The target is a glyoxalase/fosfomycin resistance/dioxygenase domain-containing protein from Weeksellaceae.

Target sequence: MITDIIAKLPMRQKELTSDFYKKLGFTVFGNEFDHYLMLQKDDLQLHFFEFKNLVPDENYGQIYIRTTSIENLYNSFIENKVPIHSNGNLAEKPWGQKEFSILDPDNNLITFGETLN

Starting minibinder: GLDLEFEKDDDNYTPDEVVDENGEYSVVVYAYPEDDSDEVYAIAYIFDEDNNATTLDFLEPVTIDEIVDAIEEVIN

Here is the predicted structure of the unmutated complex.
Amino acid sequence: MITDIIAKLPMRQKELTSDFYKKLGFTVFGNEFDHYLMLQKDDLQLHFFEFKNLVPDENYGQIYIRTTSIENLYNSFIENKVPIHSNGNLAEKPWGQKEFSILDPDNNLITFGETLN
Amino acid sequence: GLDLEFEKDDDNYTPDEVVDENGEYSVVVYAYPEDDSDEVYAIAYIFDEDNNATTLDFLEPVTIDEIVDAIEEVIN
């Protein structure tokens, strides 16, 4: 039986990534490694592997995060100075989700979505 | 002008948020020292009054003065 699926995204600088995601409510999880970062929020995990020579414009890393209070989350990101992606302001989408997105320091695309009812 | 302060806490720099003199911009800077250098690896996010963000990714280690100059170029 499969028990989990966990995204692994590239990062150029571990401390920068850690501090950025702390503003999103993530905390460092597990053992400390020089070239690997494990973050958690609630029951969710997100991992990063070091890629010092990453070219951000060539990064296609992305994840989708479901939420149940997307307007509150969006406003919290604005208050905490988390940069909203210029093409990713909070909006209703034709596929039945309300979404917004951010770019992290390495251009990983993080989309947050809530099902419209 | 814009005055950036980077505080070192427990051997790390913490991100700073600085509001310019007119209250029109907010800046968050992530800056981390390179080994044996006064230069830092840095990214800056500049927010206007509508919360639109401009990202300055320096890609290479830079001095604090270079970061301030780049931010001031966006604000001015």
């Amino acid at each position: 039986m499969i028990t989990d699926i966990i995204a692994k995204l590239p990062m150029r600088q571990k401390e920068l990534t850690s501090d950025f995601y702390k503003k999103l409510g993530f905390t460092v999880f597990g053992n400390e490694f020089d070239h690997y970062l494990m973050l958690q929020k609630d029951d969710l995990q997100l991992h990063f592997f070091e890629f010092k020579n990453l070219v951000p414009d060539e990064n296609y890393g992305q994840i989708y995060i479901r939420t149940t209070s997307i307007e509150n989350l969006y406003n919290s990101f604005i208050e905490n100075k988390v940069p909203i992606h210029s093409n990713g302001n909070l909006a209703e989408k034709p596929w039945g989700q309300k979404e917004f997105s951010i770019l992290d320091p390495d251009n990983n695309l993080i989309t947050f979505g809530e099902t419209l009812n | 002008g814009l005055d950036l302060e980077f505080e070192k806490d427990d051997d790390n720099y913490t991100p700073d948020e600085v509001v310019d003199e007119n209250g029109e911009y907010s800046v968050v800077v992530y800056a981390y020292p390179e080994d044996d250098s006064d230069e830092v690896y840095a990214i800056a996010y500049i927010f206007d009054e509508d919360n639109n963000a401009t990202t300055l990714d320096f890609l290479e280690p830079v001095t604090i003065d270079e970061i301030v100059d780049a931010i001031e170029e966006v604000i001015n």

Every structure and binding effect described here is a computational prediction rather than a measurement.

## Variant 1: Asp57 and Leu59

The first mutations are Asp57→Asn and Leu59→Asp. The binder's Asp57 forms a salt bridge with the target's Arg12, while Leu59 rests against the target's Pro56.

This sequence is predicted to bind more loosely, so the starting design remains the baseline. Asn57 hydrogen-bonds to Arg12 and the backbone of target Pro105, and Asp59 only grazes Arg12. The new bonds may not make up for losing a charge pair and a nonpolar contact.

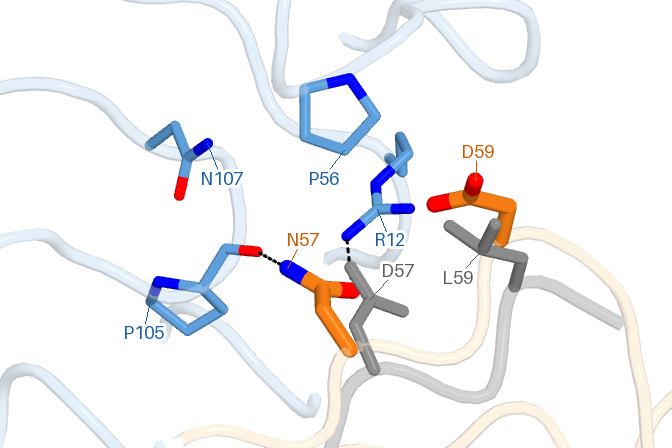
Asp57→Asn and Leu59→Asp near target Arg12, Pro56 and Pro105, with old side chains gray, new ones orange and target residues blue. The close-ups each come from a single predicted structure, whose polar contacts are dashed; a bond that most other predictions lack is treated as absent in the text.

## Variant 2: Tyr30 and Leu59

Here Tyr30→Val joins Leu59→Asp. Tyr30 lies across the target's Leu16, Asp19, Phe20 and Lys23, and Leu59 meets its Pro56.

Compared with the baseline, the pair is predicted to reduce affinity sharply, and no reliable complex emerges. Valine is probably too short to cover the helical surface that tyrosine spans, though Asp59 may contribute.

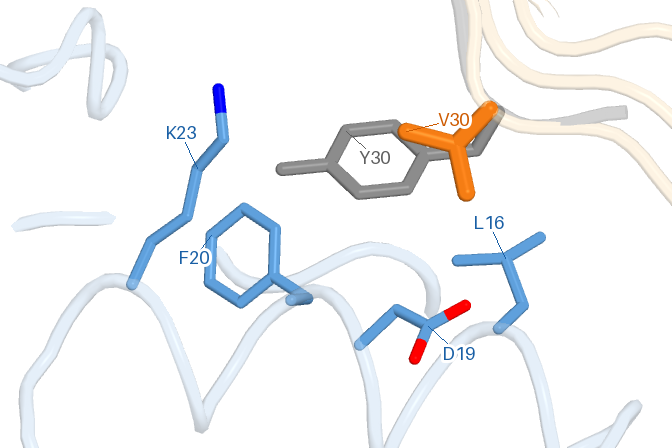
Tyr30→Val laid onto the earlier pose, beside target Leu16, Asp19, Phe20 and Lys23.

## Variant 3: Glu17 and Phe47

Next come Glu17→Pro and Phe47→Tyr. Glu17 brushes the target's Lys81, and Phe47 sits against its Lys81, Val82 and Pro83.

These mutations shift predicted binding very unfavorably. Tyr47 gains a hydrogen bond to the Lys81 backbone but leaves Val82, and the binder's Ala53 loses Pro83. The hydroxyl may displace the ring, or Pro17, which makes no lasting contact, may distort its strand.

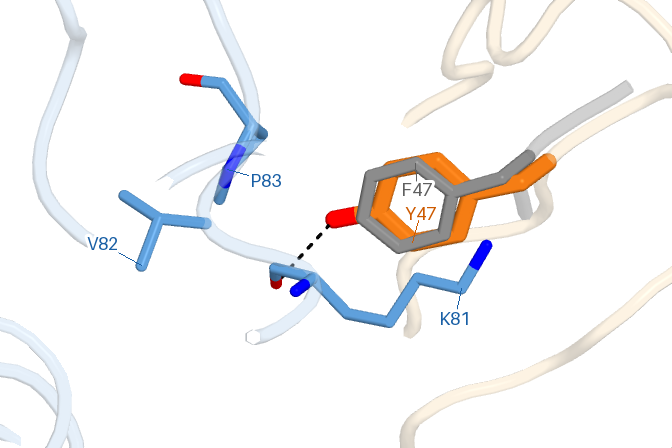
Phe47→Tyr with target Lys81, Val82 and Pro83.

## Variant 4: Tyr30, Tyr41 and Ile43

This variant combines Tyr30→Phe, Tyr41→Phe and Ile43→Val. All three original residues touch the target's Leu16. Tyr30 also covers Asp19, Phe20 and Lys23, Tyr41 meets Gln13 and hydrogen-bonds to Arg12, and Ile43 reaches Pro105.

The sequence binds far more loosely in the model. Phe30 keeps its neighbors, but Phe41 retains only Gln13, and Val43 scarcely reaches Leu16 or Pro105. Small trims seem to add up to a poorer fit.

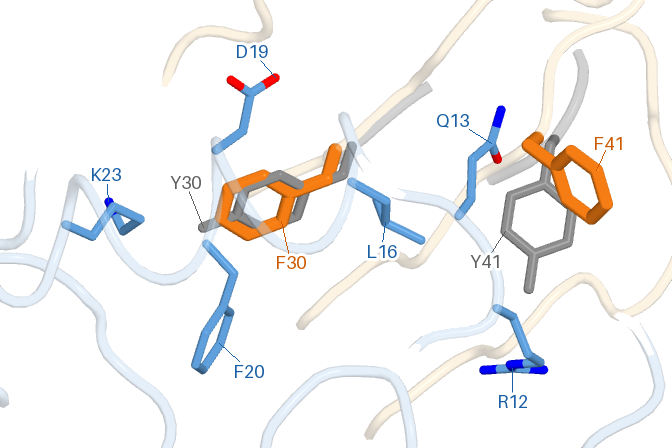
Tyr30→Phe and Tyr41→Phe with target Arg12, Gln13, Leu16, Asp19, Phe20 and Lys23.

## Variant 5: Val28 and Asn51

Val28→Ser and Asn51→Trp change two neighbors of the target's Lys81. Val28 leans on that lysine, while Asn51 hydrogen-bonds to it and touches target Ile78.

The pair is predicted to reduce affinity greatly, leaving the binder's placement uncertain. Serine offers less nonpolar surface, and tryptophan cannot accept a hydrogen bond as asparagine does, so either could loosen the hold on Lys81.

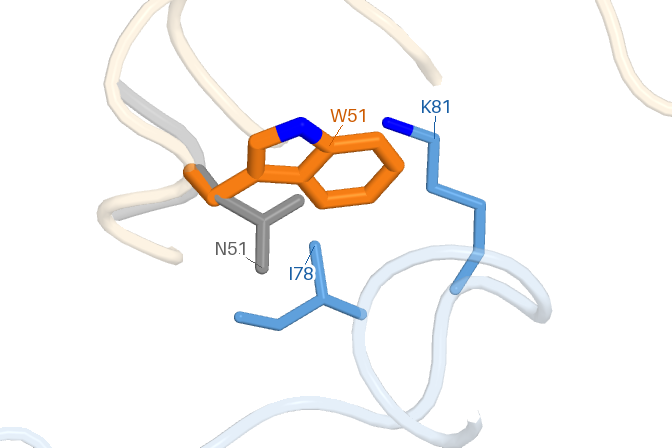
Asn51→Trp laid onto the earlier pose, beside target Ile78 and Lys81.

## Variant 6: Tyr30 and Asn51

Tyr30→Arg replaces the ring lying over the target's Leu16, Asp19, Phe20 and Lys23. Asn51→Lys replaces the amide beside its Ile78 and Lys81.

Predicted binding shifts strongly for the worse, with no dependable arrangement of the two proteins. Each mutation puts a positive charge near a target lysine, so repulsion is a plausible cause.

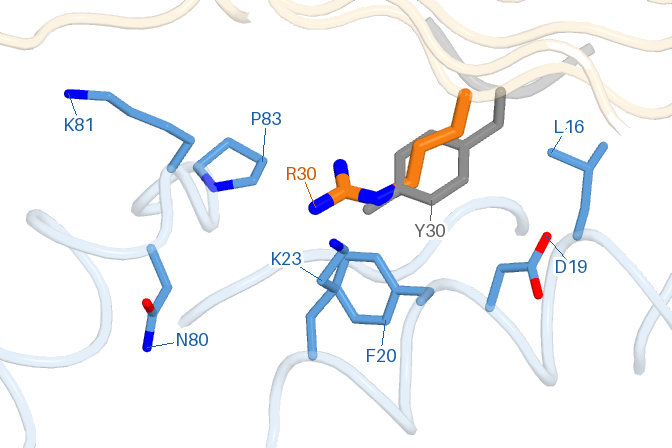
Tyr30→Arg with target residues including Leu16, Asp19, Phe20 and Lys23.

## Variant 7: Asn12 and Ser26

The mutations are Asn12→Gly and Ser26→Asp. The binder's Asn12 has no regular partner on the target, and Ser26 lightly touches target Lys81.

This sequence is predicted to bind about as tightly as the baseline, which stays in place. Gly12 makes no lasting contact, while Asp26 forms a salt bridge with Lys81. Water competes for exposed charges, which may explain why the bridge brings no evident gain.

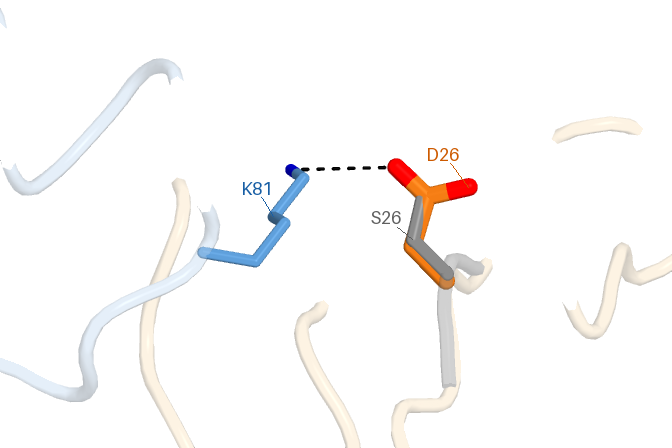
Ser26→Asp beside target Lys81.

## Variant 8: Tyr45 and Phe47

Tyr45→Ser and Phe47→Asp exchange neighboring rings for small polar groups. Tyr45 contacts the target's Phe20 and Pro83, and Phe47 covers its Lys81, Val82 and Pro83.

Together they are predicted to cut affinity steeply, and the model finds no convincing complex. Neither replacement is likely to bury the nonpolar patch around Pro83.

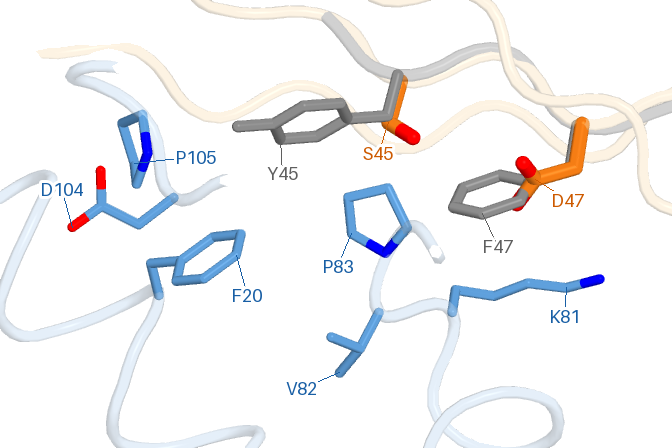
Tyr45→Ser and Phe47→Asp laid onto the earlier pose, near target Phe20, Lys81, Val82 and Pro83.

## Variant 9: Tyr13 and Thr14

Tyr13→Ser and Thr14→Gly fall in the binder's second strand. Tyr13 grazes the target's Asp19, and Thr14 has no consistent contact.

The pair shifts predicted binding favorably, and this variant becomes the baseline. Both new residues sit lightly against Asp19, and the binder's Glu17 gains a salt bridge with target Lys23. Smaller residues may let the strand settle against the target's helix.

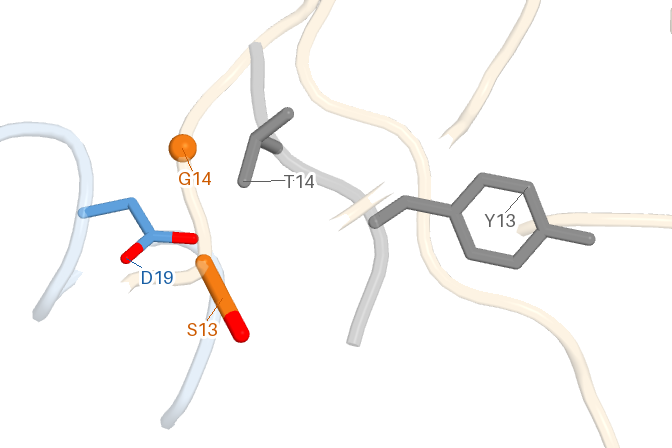
Tyr13→Ser and Thr14→Gly near target Asp19.

## Variant 10: Ala31 and Asn52

Ala31→Phe and Asn52→Lys enlarge two strand residues, neither of which regularly touches the target.

The resulting sequence is predicted to bind much more loosely. Neither new side chain engages the target, though the binder's Pro15 picks up target Asp19. The contacts don't explain the drop, but a bulky ring at position 31 might disturb the binder's own fold.

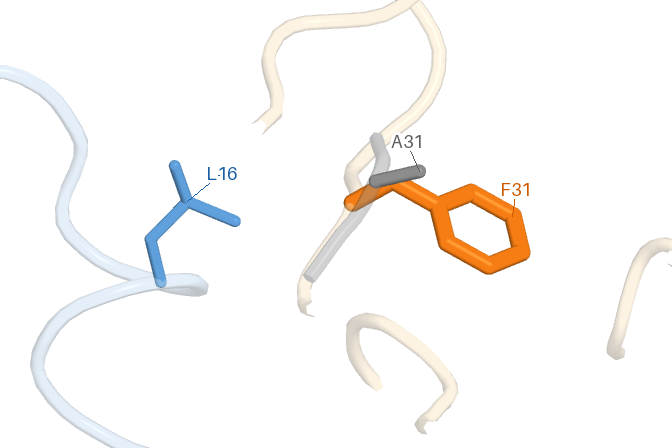
Ala31→Phe with target Leu16.

## Variant 11: Phe47 and Asn51

Phe47→Val shrinks the side chain against the target's Lys81, Val82 and Pro83. Asn51→Glu changes the one touching its Ile78 and hydrogen-bonding to Lys81.

Relative to the baseline, these are predicted to reduce affinity severely, and the binding geometry becomes uncertain. Glutamate could in principle pair with Lys81, but it may fit poorly, or fail to offset the missing ring.

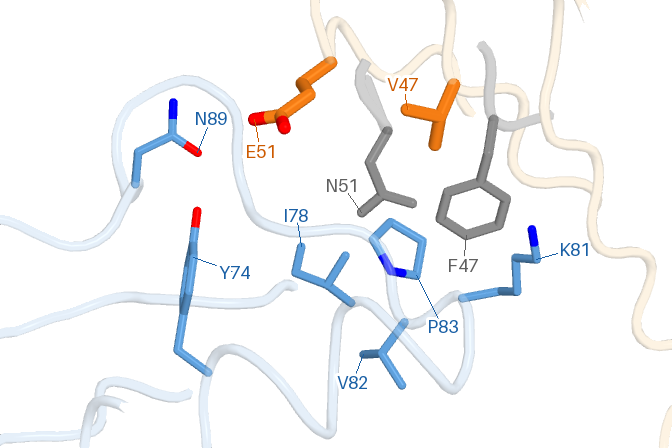
Phe47→Val and Asn51→Glu with target residues including Ile78, Lys81, Val82 and Pro83.

## Variant 12: Leu2, Asp3 and Pro15

This variant carries Leu2→Ile, Asp3→Thr and Pro15→Val. The first two positions make no lasting target contact, while Pro15 rests on the target's Lys23.

The three shift computed binding favorably and are all carried forward. Val15 lies against target Asp19, and Ile2 and Thr3 stay out of the interface. Valine suits a strand better than proline and restores a backbone NH, which may help, though its effect isn't isolated.

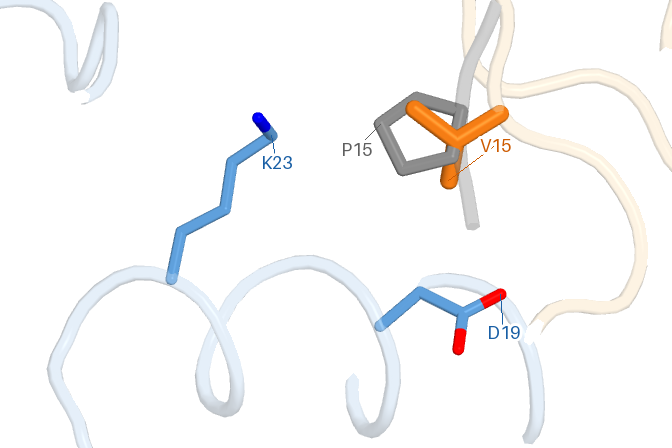
Pro15→Val with target Asp19 and Lys23.

## Variant 13: Ser26 and Leu59

Next are Ser26→Gly and Leu59→Glu. In the current baseline, Ser26 sits against the target's Lys81 and Leu59 against its Pro56.

The sequence is expected to bind more loosely. Gly26 loses Lys81, Glu59 only skims target Arg12, and the binder's Tyr41 no longer rests on that arginine. Every variant with an acid at 59 has fared worse, suggesting a preference for leucine, although each carried another mutation.

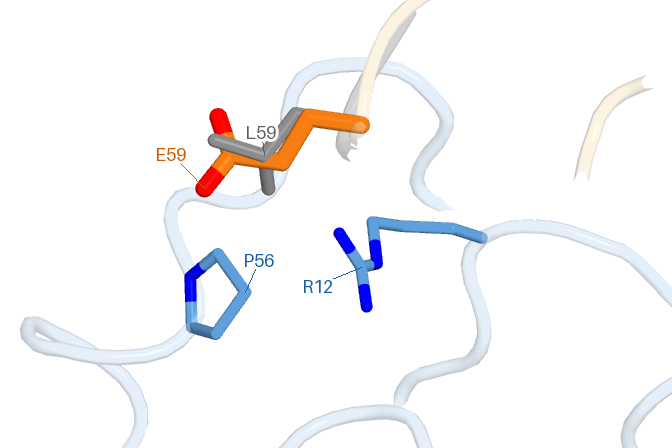
Leu59→Glu with target Arg12 and Pro56.

## Variant 14: Ser13, Gly14 and Tyr32

Ser13→Thr, Gly14→Phe and Tyr32→Ala all change residues near the target's Asp19. Ser13 and Tyr32 hydrogen-bond to it, and Gly14 brushes it. Tyr32 also covers target Gln13, Glu15 and Leu16.

The set is predicted to reduce affinity. Both hydrogen bonds disappear, Phe14 finds no partner, and Ala32 hardly reaches the target. The binder's Tyr30 also loses Leu16, and Tyr41 loses Arg12, so the grip on this region probably slackens as a whole.

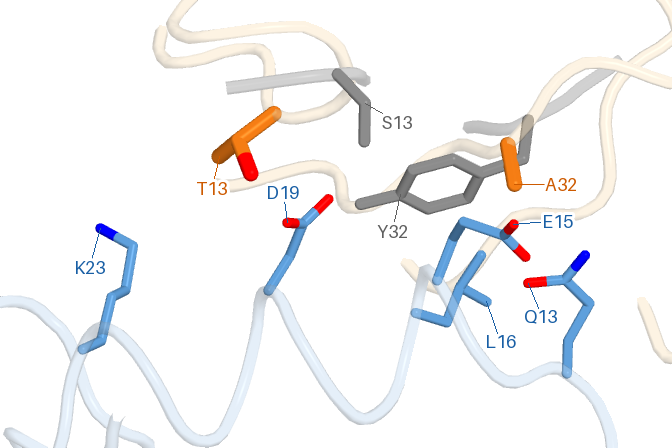
Tyr32→Ala and Ser13→Thr with target Gln13, Glu15, Leu16, Asp19 and Lys23.

## Variant 15: Asn12 and Asp16

Asn12→Gly returns, now with Asp16→Ala. The binder's Asn12 grazes target Asp19, while Asp16 has no regular contact.

The pair shifts predicted binding favorably, giving a new baseline. Neither new residue holds on to the target, but the binder's Asp9 gains a salt bridge with target Lys22. There are apparent costs: Tyr30 and Tyr32 lose target Leu16, Tyr32 loses its bond to Asp19, and the binder's Asp9 and Asp11 approach like charges on target Asp19 and Glu15.

These mixed contacts don't clearly explain the gain. Gly12 brought no benefit alongside Asp26, so the cause may be Ala16 or the since-remodeled strand.

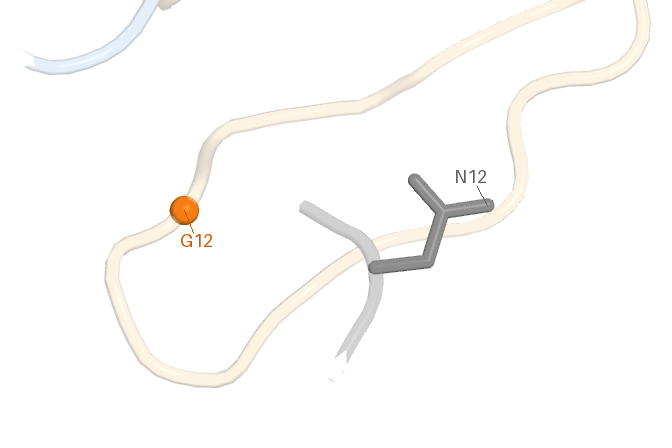
Asn12→Gly with the old binder laid onto the new pose and no target residue close enough to draw.

## Variant 16: Tyr32 and Tyr45

Tyr32→Ala is now paired with Tyr45→Ile. Tyr32 touches the target's Gln13 and Glu15, and Tyr45 spans its Phe20 and Pro83.

This sequence binds more loosely in the prediction. Ala32 contacts target Leu16 instead, Ile45 keeps only Pro83, and the binder's Asn51 loses its hydrogen bond to target Lys81. Isoleucine is nonpolar but seems to lack the ring's reach, and losing Tyr32 may add to the cost.

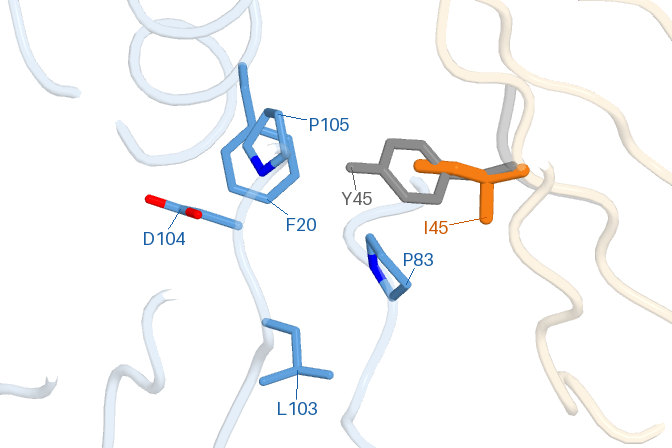
Tyr45→Ile with target residues including Phe20 and Pro83.

## Variant 17: Ala42 and Asp57

The mutations are Ala42→Gly and Asp57→Glu. Ala42 just reaches the target's Leu16, and Asp57 forms the salt bridge with its Arg12.

The pair is predicted to reduce affinity substantially. Glu57 keeps the bridge, but Gly42 loses Leu16, the binder's Tyr41 leaves target Gln13, and Leu59 leaves both Arg12 and Gln13. Glycine may destabilize its strand, or the longer acid may push neighboring contacts apart.

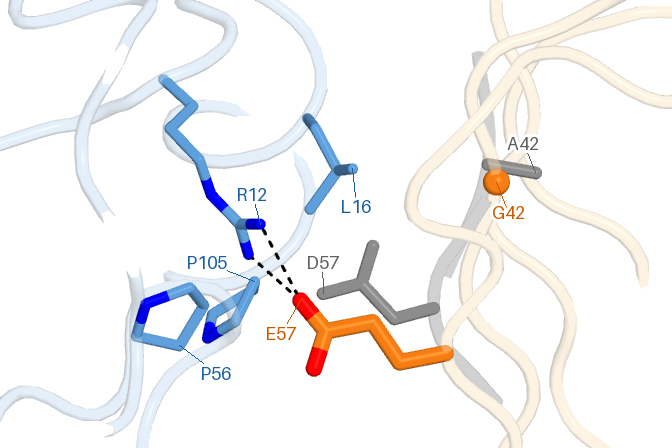
Asp57→Glu and Ala42→Gly with target Arg12, Leu16, Pro56 and Pro105.

## What this target wants

The best design is variant 15, predicted to bind far better than the start and with a confidently modeled interface. It carries Leu2→Ile, Asp3→Thr, Asn12→Gly, Tyr13→Ser, Thr14→Gly, Pro15→Val and Asp16→Ala.

Final sequence: GITLEFEKDDDGSGVAEVVDENGEYSVVVYAYPEDDSDEVYAIAYIFDEDNNATTLDFLEPVTIDEIVDAIEEVIN

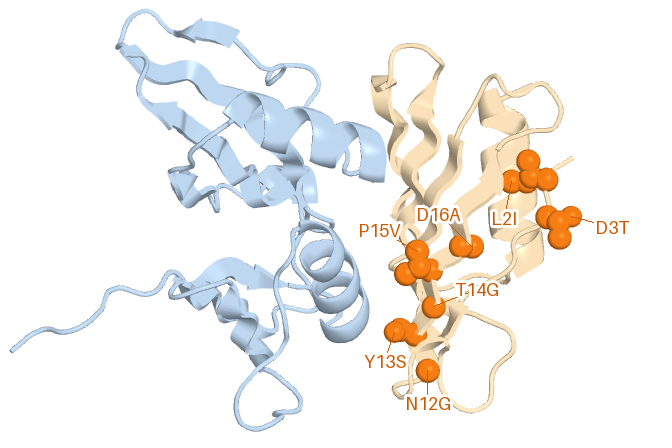
The final complex, with the target pale blue, the binder pale orange and side chains that differ from the start as orange spheres.

Because mutations came in groups, single-position preferences are inferences. The predictions favor keeping the binder's aromatic surface: Tyr30 over target Asp19, Phe20 and Lys23, Tyr32 and Tyr41 by Gln13, Tyr45 across Phe20 and Pro83, and Phe47 along Lys81 to Pro83. Nonpolar Val28, Ile43 and Leu59 fill in around it, while the short polar side chains of Asn51 and Asp57 meet target Lys81 and Arg12.

Along the binder's second strand, the predictions favor small residues at 12, 13, 14 and 16 and valine at 15. In that setting, Ser13 hydrogen-bonds to target Asp19, while Glu17 and nearby Asp9 pair with target Lys23 and Lys22.

They argue against shrinking the rings or replacing them with charges, lengthening residue 51 and putting an acid at 59. Strand positions with little target contact, such as 31 and 42, also call for care, and an extra hydrogen bond or salt bridge is no guarantee of better predicted binding.